# Editing a minibinder against a DUF3211 protein

Our target was a DUF3211 domain-containing protein from the archaeal family Sulfolobaceae, or possibly one domain of it. The site took in several strands, nearby loops and a little helix.

The target's sequence: MSEVLNYTLQEIQEGKYKIETDEENLELILHPVLLKVFKKDDKYSFVVQNIISVNTDKPRFGPLCSSNTLNSRPAKIRKIEVLNEPKIVLKIDEKIFNIIIKVTNISIYPDYRDSFGSPCVMVSTVVLY

The starting minibinder, 92 residues long: NLTVVAVGLVDDDDDNGIRHRIAVLIIKNGDEIKKLKIYMQTDDDDDDDADEELLDIIRTFLRDYAKARGIPFSEKIIREIRARIDAAKAQQ

The predicted pose of the binder on its target:
């Protein structure tokens, strides 16, 4: 049986990335949000939702981001510079957990734009502890 | 003071019946403006559950944001975001 745990949040570090593409340069900020901690069979599970902020050096408008965005051609990424790694530090009872949010994929779809004129970006992550 | 500038939603179902939601939230704290995108994916077709999940993510983020900056947090901003979510859905 799983058990929802109380915890003390000690630190949240947002991820910050500079991304160079063949068309535009982006700043991506990833805000990890810890929603729940629970334990099942002596294993901890952390429910984390990521919120994304994207800025571009070449804002322009286009079709809004949707599920159909994933069918469009992705941008060619030339370089990703990691300025900050996303991280959560919390305490459960007397034990400290350092939770790393590892970005496993960044996909950029420049033909679709958000309401700010930035391209649609999809980010995949895994939680490591 | 935390205020809501804008809330936008795009909801659609893909070919597999999976609901995709892209939520865009613009908030303001003094001169600071945050433009936030939240992508959600669910195979649950209950819109009320999807709305409460989105609000839970936003509430948790805003509490963290407010705490880090030493500003007060109130459920008033969440009630306004809920109202804007409802309005955005009515326009779909």
């Amino acid at each position: 049986m799983s058990e929802v745990l109380n915890y003390t949040l000690q630190e949240i570090q947002e991820g910050k990335y500079k991304i160079e593409t063949d068309e535009e340069n982006l700043e991506l900020i990833l805000h990890p949000v810890l929603l729940k901690v629970f334990k099942k069979d002596d294993k901890y599970s952390f429910v984390v939702q990521n919120i994304i902020s994207v800025n571009t050096d070449k804002p322009r408008f286009g079709p809004l981001c949707s599920s159909n965005t994933l069918n469009s051609r992705p941008a060619k990424i030339r370089k990703i510079e990691v300025l900050n790694e996303p991280k959560i530090v919390l305490k459960i009872d007397e034990k400290i957990f350092n939770i790393i949010i590892k970005v496993t994929n960044i996909s950029i779809y420049p033909d679709y734009r958000d309401s700010f004129g930035s391209p649609c970006v999809m980010v995949s992550t895994v939680v490591l502890y | 003071n935390l205020t809501v500038v804008a809330v936008g939603l795009v909801d659609d179902d893909d070919d597999n019946g999976i609901r995709h939601r892209i939520a865009v939230l613009i908030i303001k704290n003094g001169d600071e403006i945050k433009k936030l995108k939240i992508y959600m994916q669910t195979d649950d077709d209950d819109d009320d559950d999807a709305d409460e999940e989105l609000l839970d993510i936003i509430r948790t983020f805003l509490r963290d944001y407010a705490k880090a900056r030493g500003i007060p947090f109130s459920e008033k901003i969440i009630r306004e975001i809920r109202a804007r979510i409802d309005a955005a859905k009515a326009q779909q």

The binder's third strand paired with the target at Ile52, while its first helix lay across the target's Val33, Leu35 and Ile51. Its first two strands reached the target's Cys65, Ser67 and Phe116.

All structures, and all judgments of whether binding rose, fell or held, were computed rather than measured. Each variant was built on the best design so far, the incumbent, and compared with it. Edits always refer to the binder.

## Leu36→Lys and Ile38→Tyr

For Leu36→Lys with Ile38→Tyr, the predicted binding outlook was strongly negative. Both original third-strand residues had rested against the target's Ile51, and the variant could not be placed reliably. A charge and a bulky ring may have suited that nonpolar surface poorly, but we could not apportion the blame. The starting design stayed.

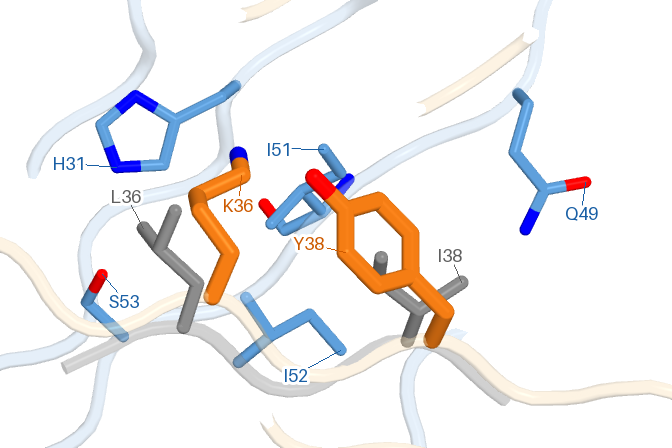
Leu36→Lys and Ile38→Tyr laid onto the earlier pose near His31, Gln49, Ile51, Ile52 and Ser53, with old side chains gray, new ones orange and target residues blue. Here and below, any dashes link polar atoms that lie close in one sampled model; the text follows the consensus of the predictions, so the two can differ.

## Lys37→Asn

With Lys37→Asn, predicted binding improved. Asparagine preserved the backbone pairing with the target's Ile52 but gave up lysine's hydrogen bond to the Val121 backbone. Meanwhile, the binder's Lys35 gained contacts with the target's Val54 and Asp114, and its Asp13 with Ser67, while its Val24 left Phe116. Perhaps a shorter, neutral residue let the neighbours settle. This became the incumbent.

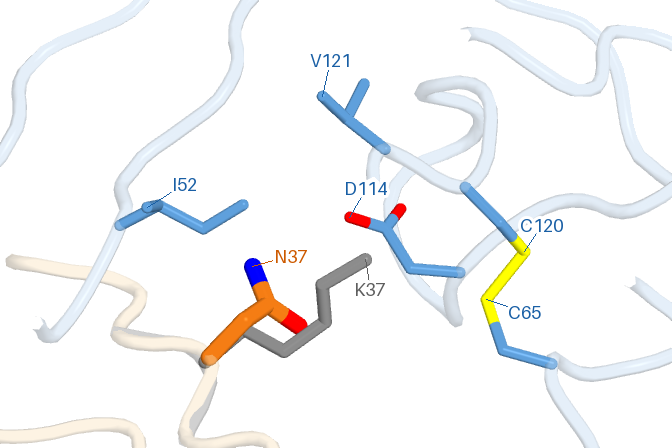
Lys37→Asn with the target's Ile52, Cys65, Asp114, Cys120 and Val121.

## Lys35→Ser

The complex bearing Lys35→Ser was predicted to be far looser than the incumbent's. This third-strand lysine had formed a salt bridge with the target's Asp114, hydrogen-bonded to Ser53, Val54 and Ser118, and leaned on Phe116. Serine kept only the Phe116 contact, presumably lacking the reach and charge to sustain that network. Lysine stayed.

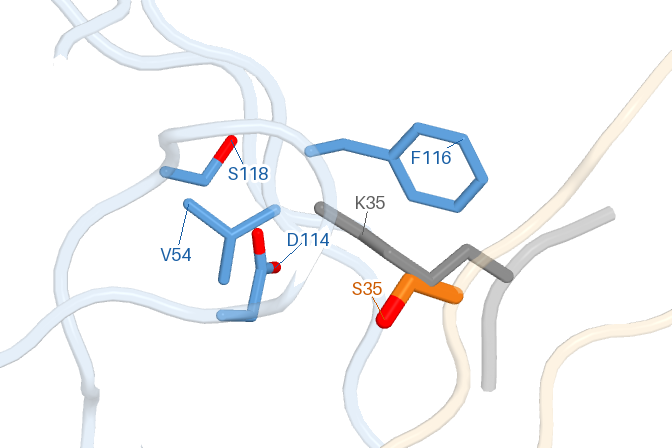
Lys35→Ser with the target's Val54, Asp114, Phe116 and Ser118.

## Tyr39→Ser

What Tyr39→Ser did to predicted binding was leave it about as it was. Further along the third strand, serine lost the ring's contact with the target's Met122 but retained the backbone hydrogen bond to Gln49. The ring therefore seemed dispensable, though without a gain the edit was not adopted.

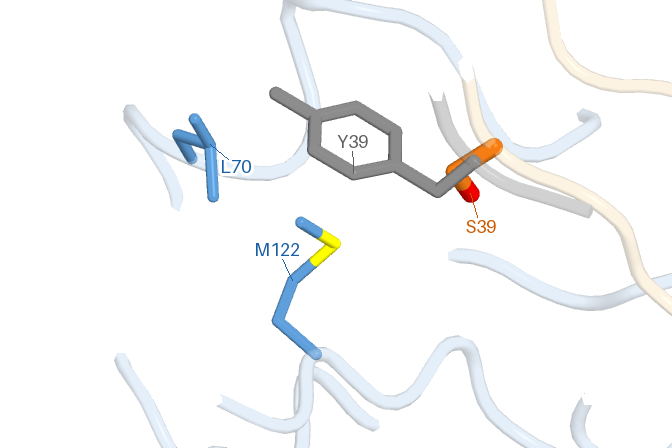
Tyr39→Ser with the target's Leu70 and Met122.

## Val24→Leu and Leu36→Phe

In this binder, Val24→Leu with Leu36→Phe boosted predicted binding. On the second strand, Leu24 just grazed the target's Ser115, where valine had made no stable contact. Phe36, like leucine, lay against the target's His31 and Ile51, and its flat ring may have covered them better. The binder's Arg69 also gained a salt bridge to the target's Glu14, while its Ile57 left Ile51. Neither edit could claim sole credit, and both went forward.

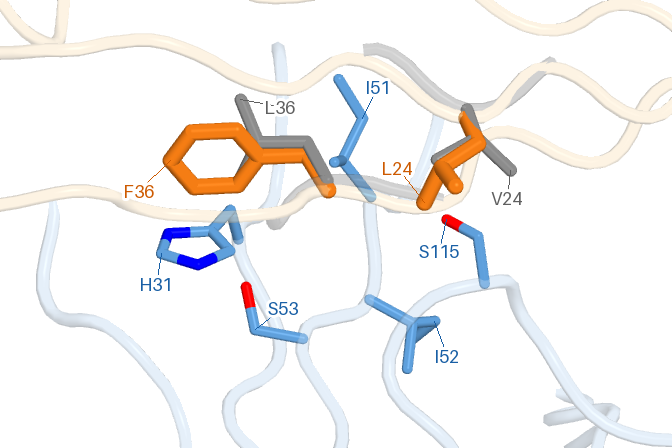
Val24→Leu and Leu36→Phe with the target's His31, Ile51, Ile52, Ser53 and Ser115.

## Thr60→Val

The computed outlook for Thr60→Val was neutral. From the first helix, both residues touched the target's Val33 and Leu35. Valine has nearly threonine's shape, with a methyl replacing the hydroxyl, and the extra hydrophobicity apparently added little. The incumbent stood.

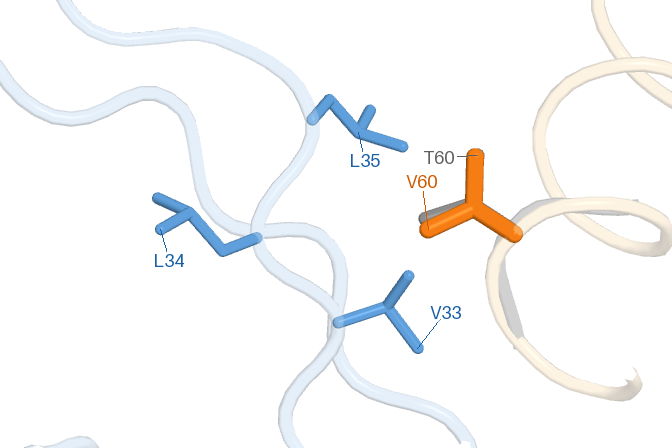
Thr60→Val with the target's Val33, Leu34 and Leu35.

## Asp12→Gln

With Asp12→Gln, modelled binding weakened. Yet glutamine, like aspartate, sat against the target's Ser67 and hydrogen-bonded to it, backbone included, so the contacts did not explain the loss. A short, charged side chain may simply have suited this first-strand position better. Aspartate remained.

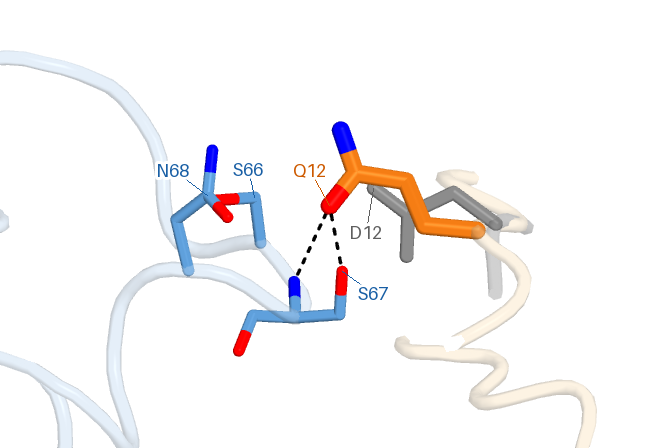
Asp12→Gln with the target's Ser66, Ser67 and Asn68.

## Asp13→Ser

Next door, Asp13→Ser gave a complex predicted to be about as tight as the incumbent's. Both residues only brushed the target's Ser67, which suggested that the charge here contributed little. The edit was set aside.

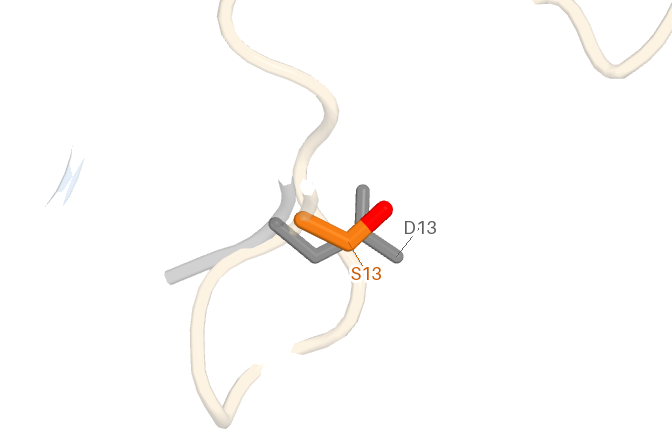
Asp13→Ser, with no target residue close enough to be drawn.

## Ile22→Phe

The predicted effect of Ile22→Phe was to strengthen binding. The ring met the same target residues as isoleucine, Cys65 and Ser66, while the binder's Val10 newly reached the target's Leu64. A broader side chain on the second strand plausibly filled this corner and helped seat the first strand. The variant became the incumbent.

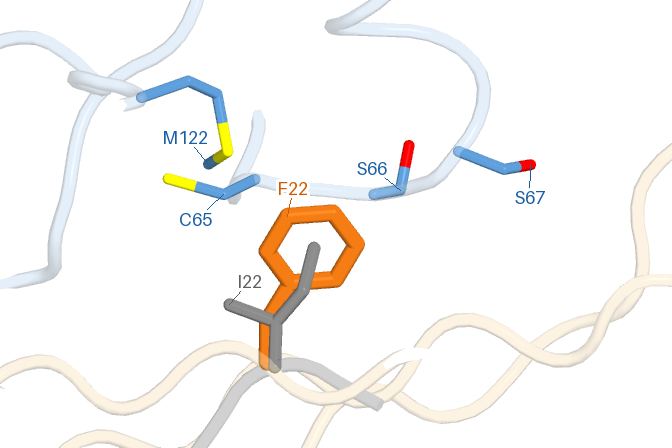
Ile22→Phe with the target's Cys65, Ser66, Ser67 and Met122.

## Asp64→Phe

In this binder, Asp64→Phe did not appreciably alter predicted binding. From the first helix, aspartate had touched the target's Ile12, and phenylalanine added Leu9 and Glu11. Notice that touching more brought no clear gain, for reasons the contacts left open. Aspartate stayed.

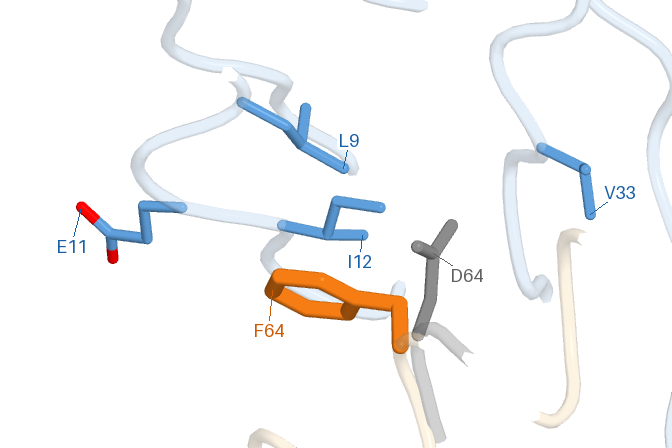
Asp64→Phe with the target's Leu9, Glu11, Ile12 and Val33.

## Leu24→Thr

For Leu24→Thr, the predicted outlook was neutral. Threonine skimmed the target's Ser115 just as leucine had, with added contacts from the binder's Asp13 to Ser67 and its Lys35 to Asp114. Leucine was retained, but its dispensability hinted that Phe36 had mattered more in their joint gain.

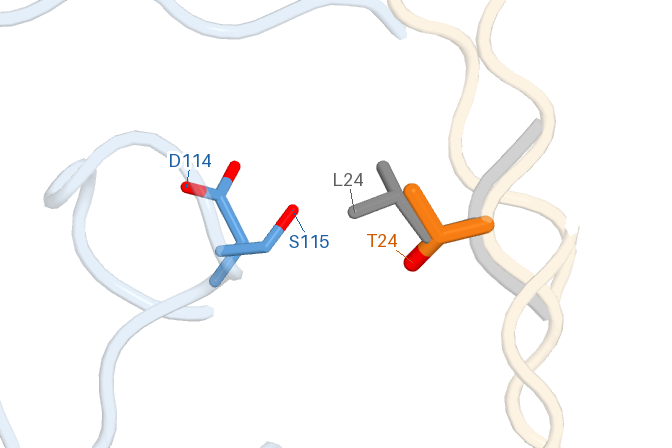
Leu24→Thr with the target's Asp114 and Ser115.

## Asp14→Asn and Tyr39→Leu

With Asp14→Asn and Tyr39→Leu together, computed binding weakened. On the first strand, Asn14 lost aspartate's faint touch on the target's Ser67, whereas Leu39 kept tyrosine's contacts with Gln49 and Met122. The binder's Val10 and His20 also lost hold of Leu64 and Ser67, respectively. Since serine had been tolerated at position 39, Asn14 was a reasonable suspect, but it was never tested alone. Neither edit was kept.

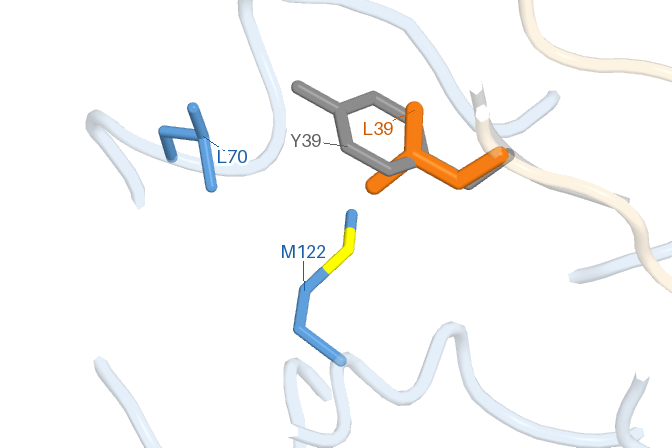
Tyr39→Leu with the target's Leu70 and Met122.

## Phe36→Lys

The complex bearing Phe36→Lys was expected to be much looser than the incumbent's. Lysine still touched the target's Ile51 and found a hydrogen bond to Ser53, but lost His31, and the binder's Arg69 parted from Glu14. One hydrogen bond probably could not repay losing the ring and putting a charge beside a nonpolar surface. Phenylalanine stayed.

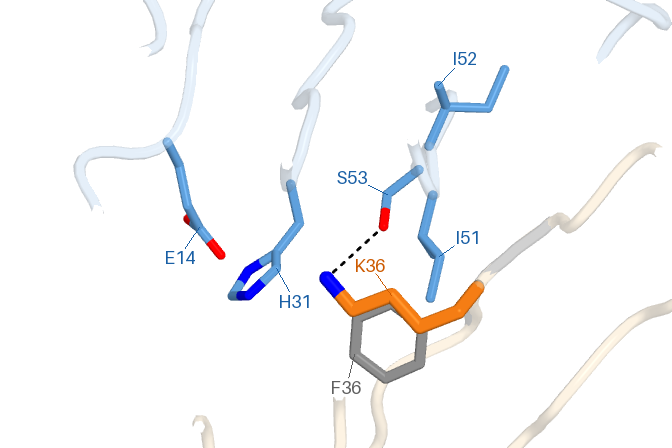
Phe36→Lys with the target's Glu14, His31, Ile51, Ile52 and Ser53.

## Ile26→Val and Phe36→Tyr

Together, Ile26→Val and Phe36→Tyr left predicted binding much as it was. On the second strand, Val26 kept the contact with the target's Phe116, now joined by the binder's Leu24, while Tyr36 still covered His31 and Ile51. Arg69's salt bridge disappeared. Both edits preserved the general character of the side chain, which may explain the tolerance. The incumbent held.

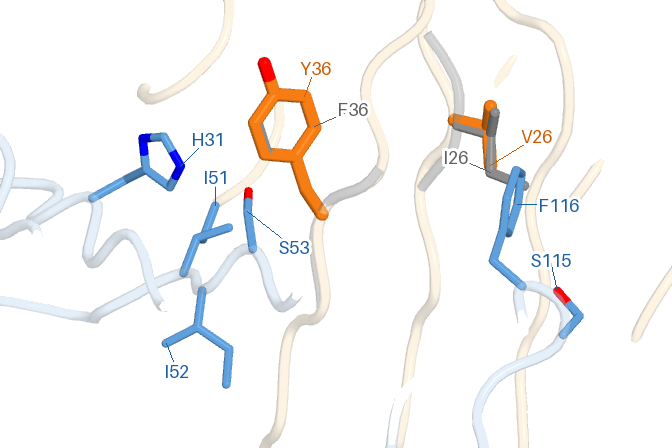
Ile26→Val and Phe36→Tyr with the target's His31, Ile51, Ile52, Ser53, Ser115 and Phe116.

## Arg69→Lys

In this binder, Arg69→Lys made no real difference to modelled binding. Arginine had reached from the first helix to the target's Glu14, whereas lysine made no lasting contact. That salt bridge thus appeared to be worth little, as is common for those exposed to water. Arginine remained.

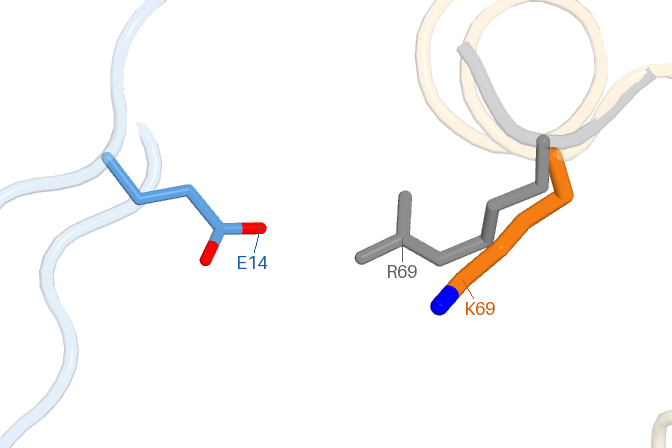
Arg69→Lys with the target's Glu14.

## Phe22→Leu

The predicted outlook for Phe22→Leu was negative. Leucine still met the target's Cys65 and Ser66, but the binder's Val10 lost Leu64, a contact also absent with isoleucine here. Hydrophobicity alone was apparently insufficient without the ring's size or shape. The edit was dropped.

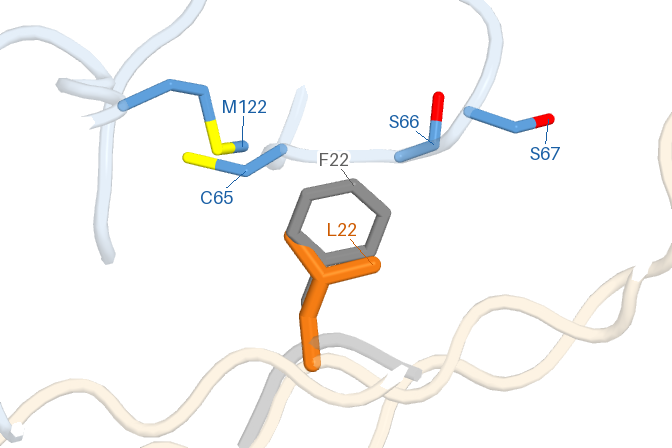
Phe22→Leu with the target's Cys65, Ser66, Ser67 and Met122.

## Phe36→Ile

With Phe36→Ile, predicted binding weakened. Isoleucine held the target's Ile51 but not His31, and Arg69's salt bridge went too. New contacts from the binder's Leu24 to Asp114 and Phe116, and its Asn37 to Asp114, did not compensate. Lysine had also missed His31, suggesting that this position needed to span both target residues. Phenylalanine was kept.

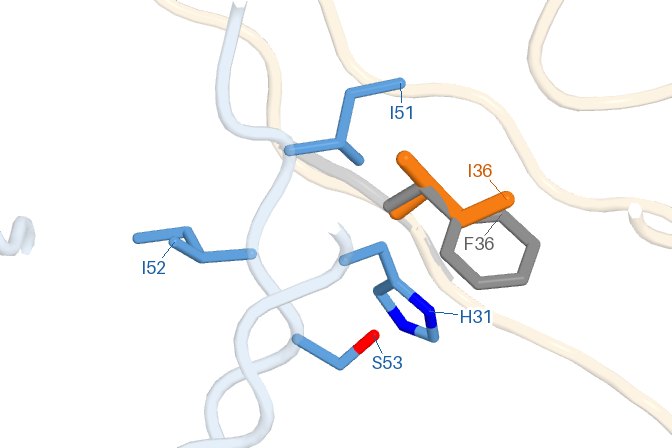
Phe36→Ile with the target's His31, Ile51, Ile52 and Ser53.

## Phe22→Lys

With Phe22→Lys, the complex was predicted to be looser than the incumbent's. Lysine touched the target's Ser66 but lost Cys65, and the binder's Val10 left both Leu64 and Ser66. Its Asn37 gained a hydrogen bond to the Ile52 backbone, but a slender, charged chain was presumably a poor substitute for the ring. The incumbent stood.

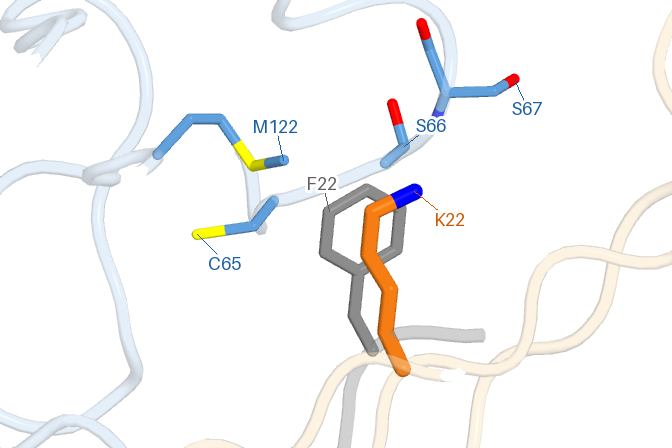
Phe22→Lys with the target's Cys65, Ser66, Ser67 and Met122.

## What this target wanted

The best design overall carried Ile22→Phe, Val24→Leu, Leu36→Phe and Lys37→Asn. It was predicted to bind far better than the starting design, with a confidently modelled interface.

Its sequence: NLTVVAVGLVDDDDDNGIRHRFALLIIKNGDEIKKFNIYMQTDDDDDDDADEELLDIIRTFLRDYAKARGIPFSEKIIREIRARIDAAKAQQ

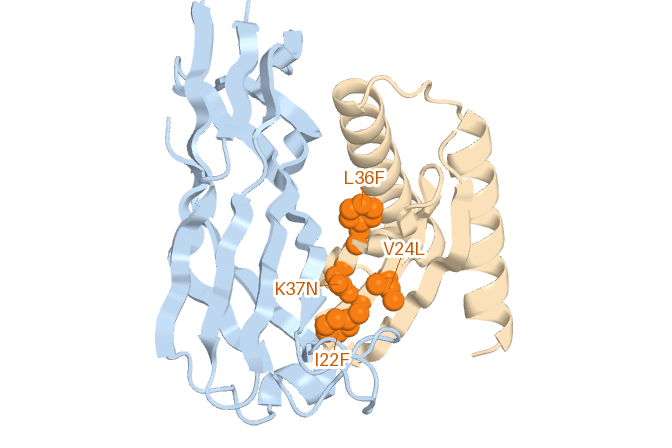
The whole final complex, with the target pale blue, the binder pale orange and side chains that differ from the start as orange spheres.

The predictions favored a third strand paired with the target's Ile52 and carrying a long, positive Lys35 toward Asp114, an aromatic residue at position 36 across His31 and Ile51, and asparagine over lysine at 37. On the neighbouring strands, they favored Phe22 against the target's Cys65 and Ser66, and Asp12 at Ser67. The binder's Ile38, Ile57 and Phe61 supplied nonpolar packing, though none was tested alone.

Binder positions 13, 24, 39, 60, 64 and 69 tolerated the single replacements tried. What the predictions argued against was serine at 35, glutamine at 12, and trading the rings at 22 and 36 for lysine or for the aliphatic residues tested.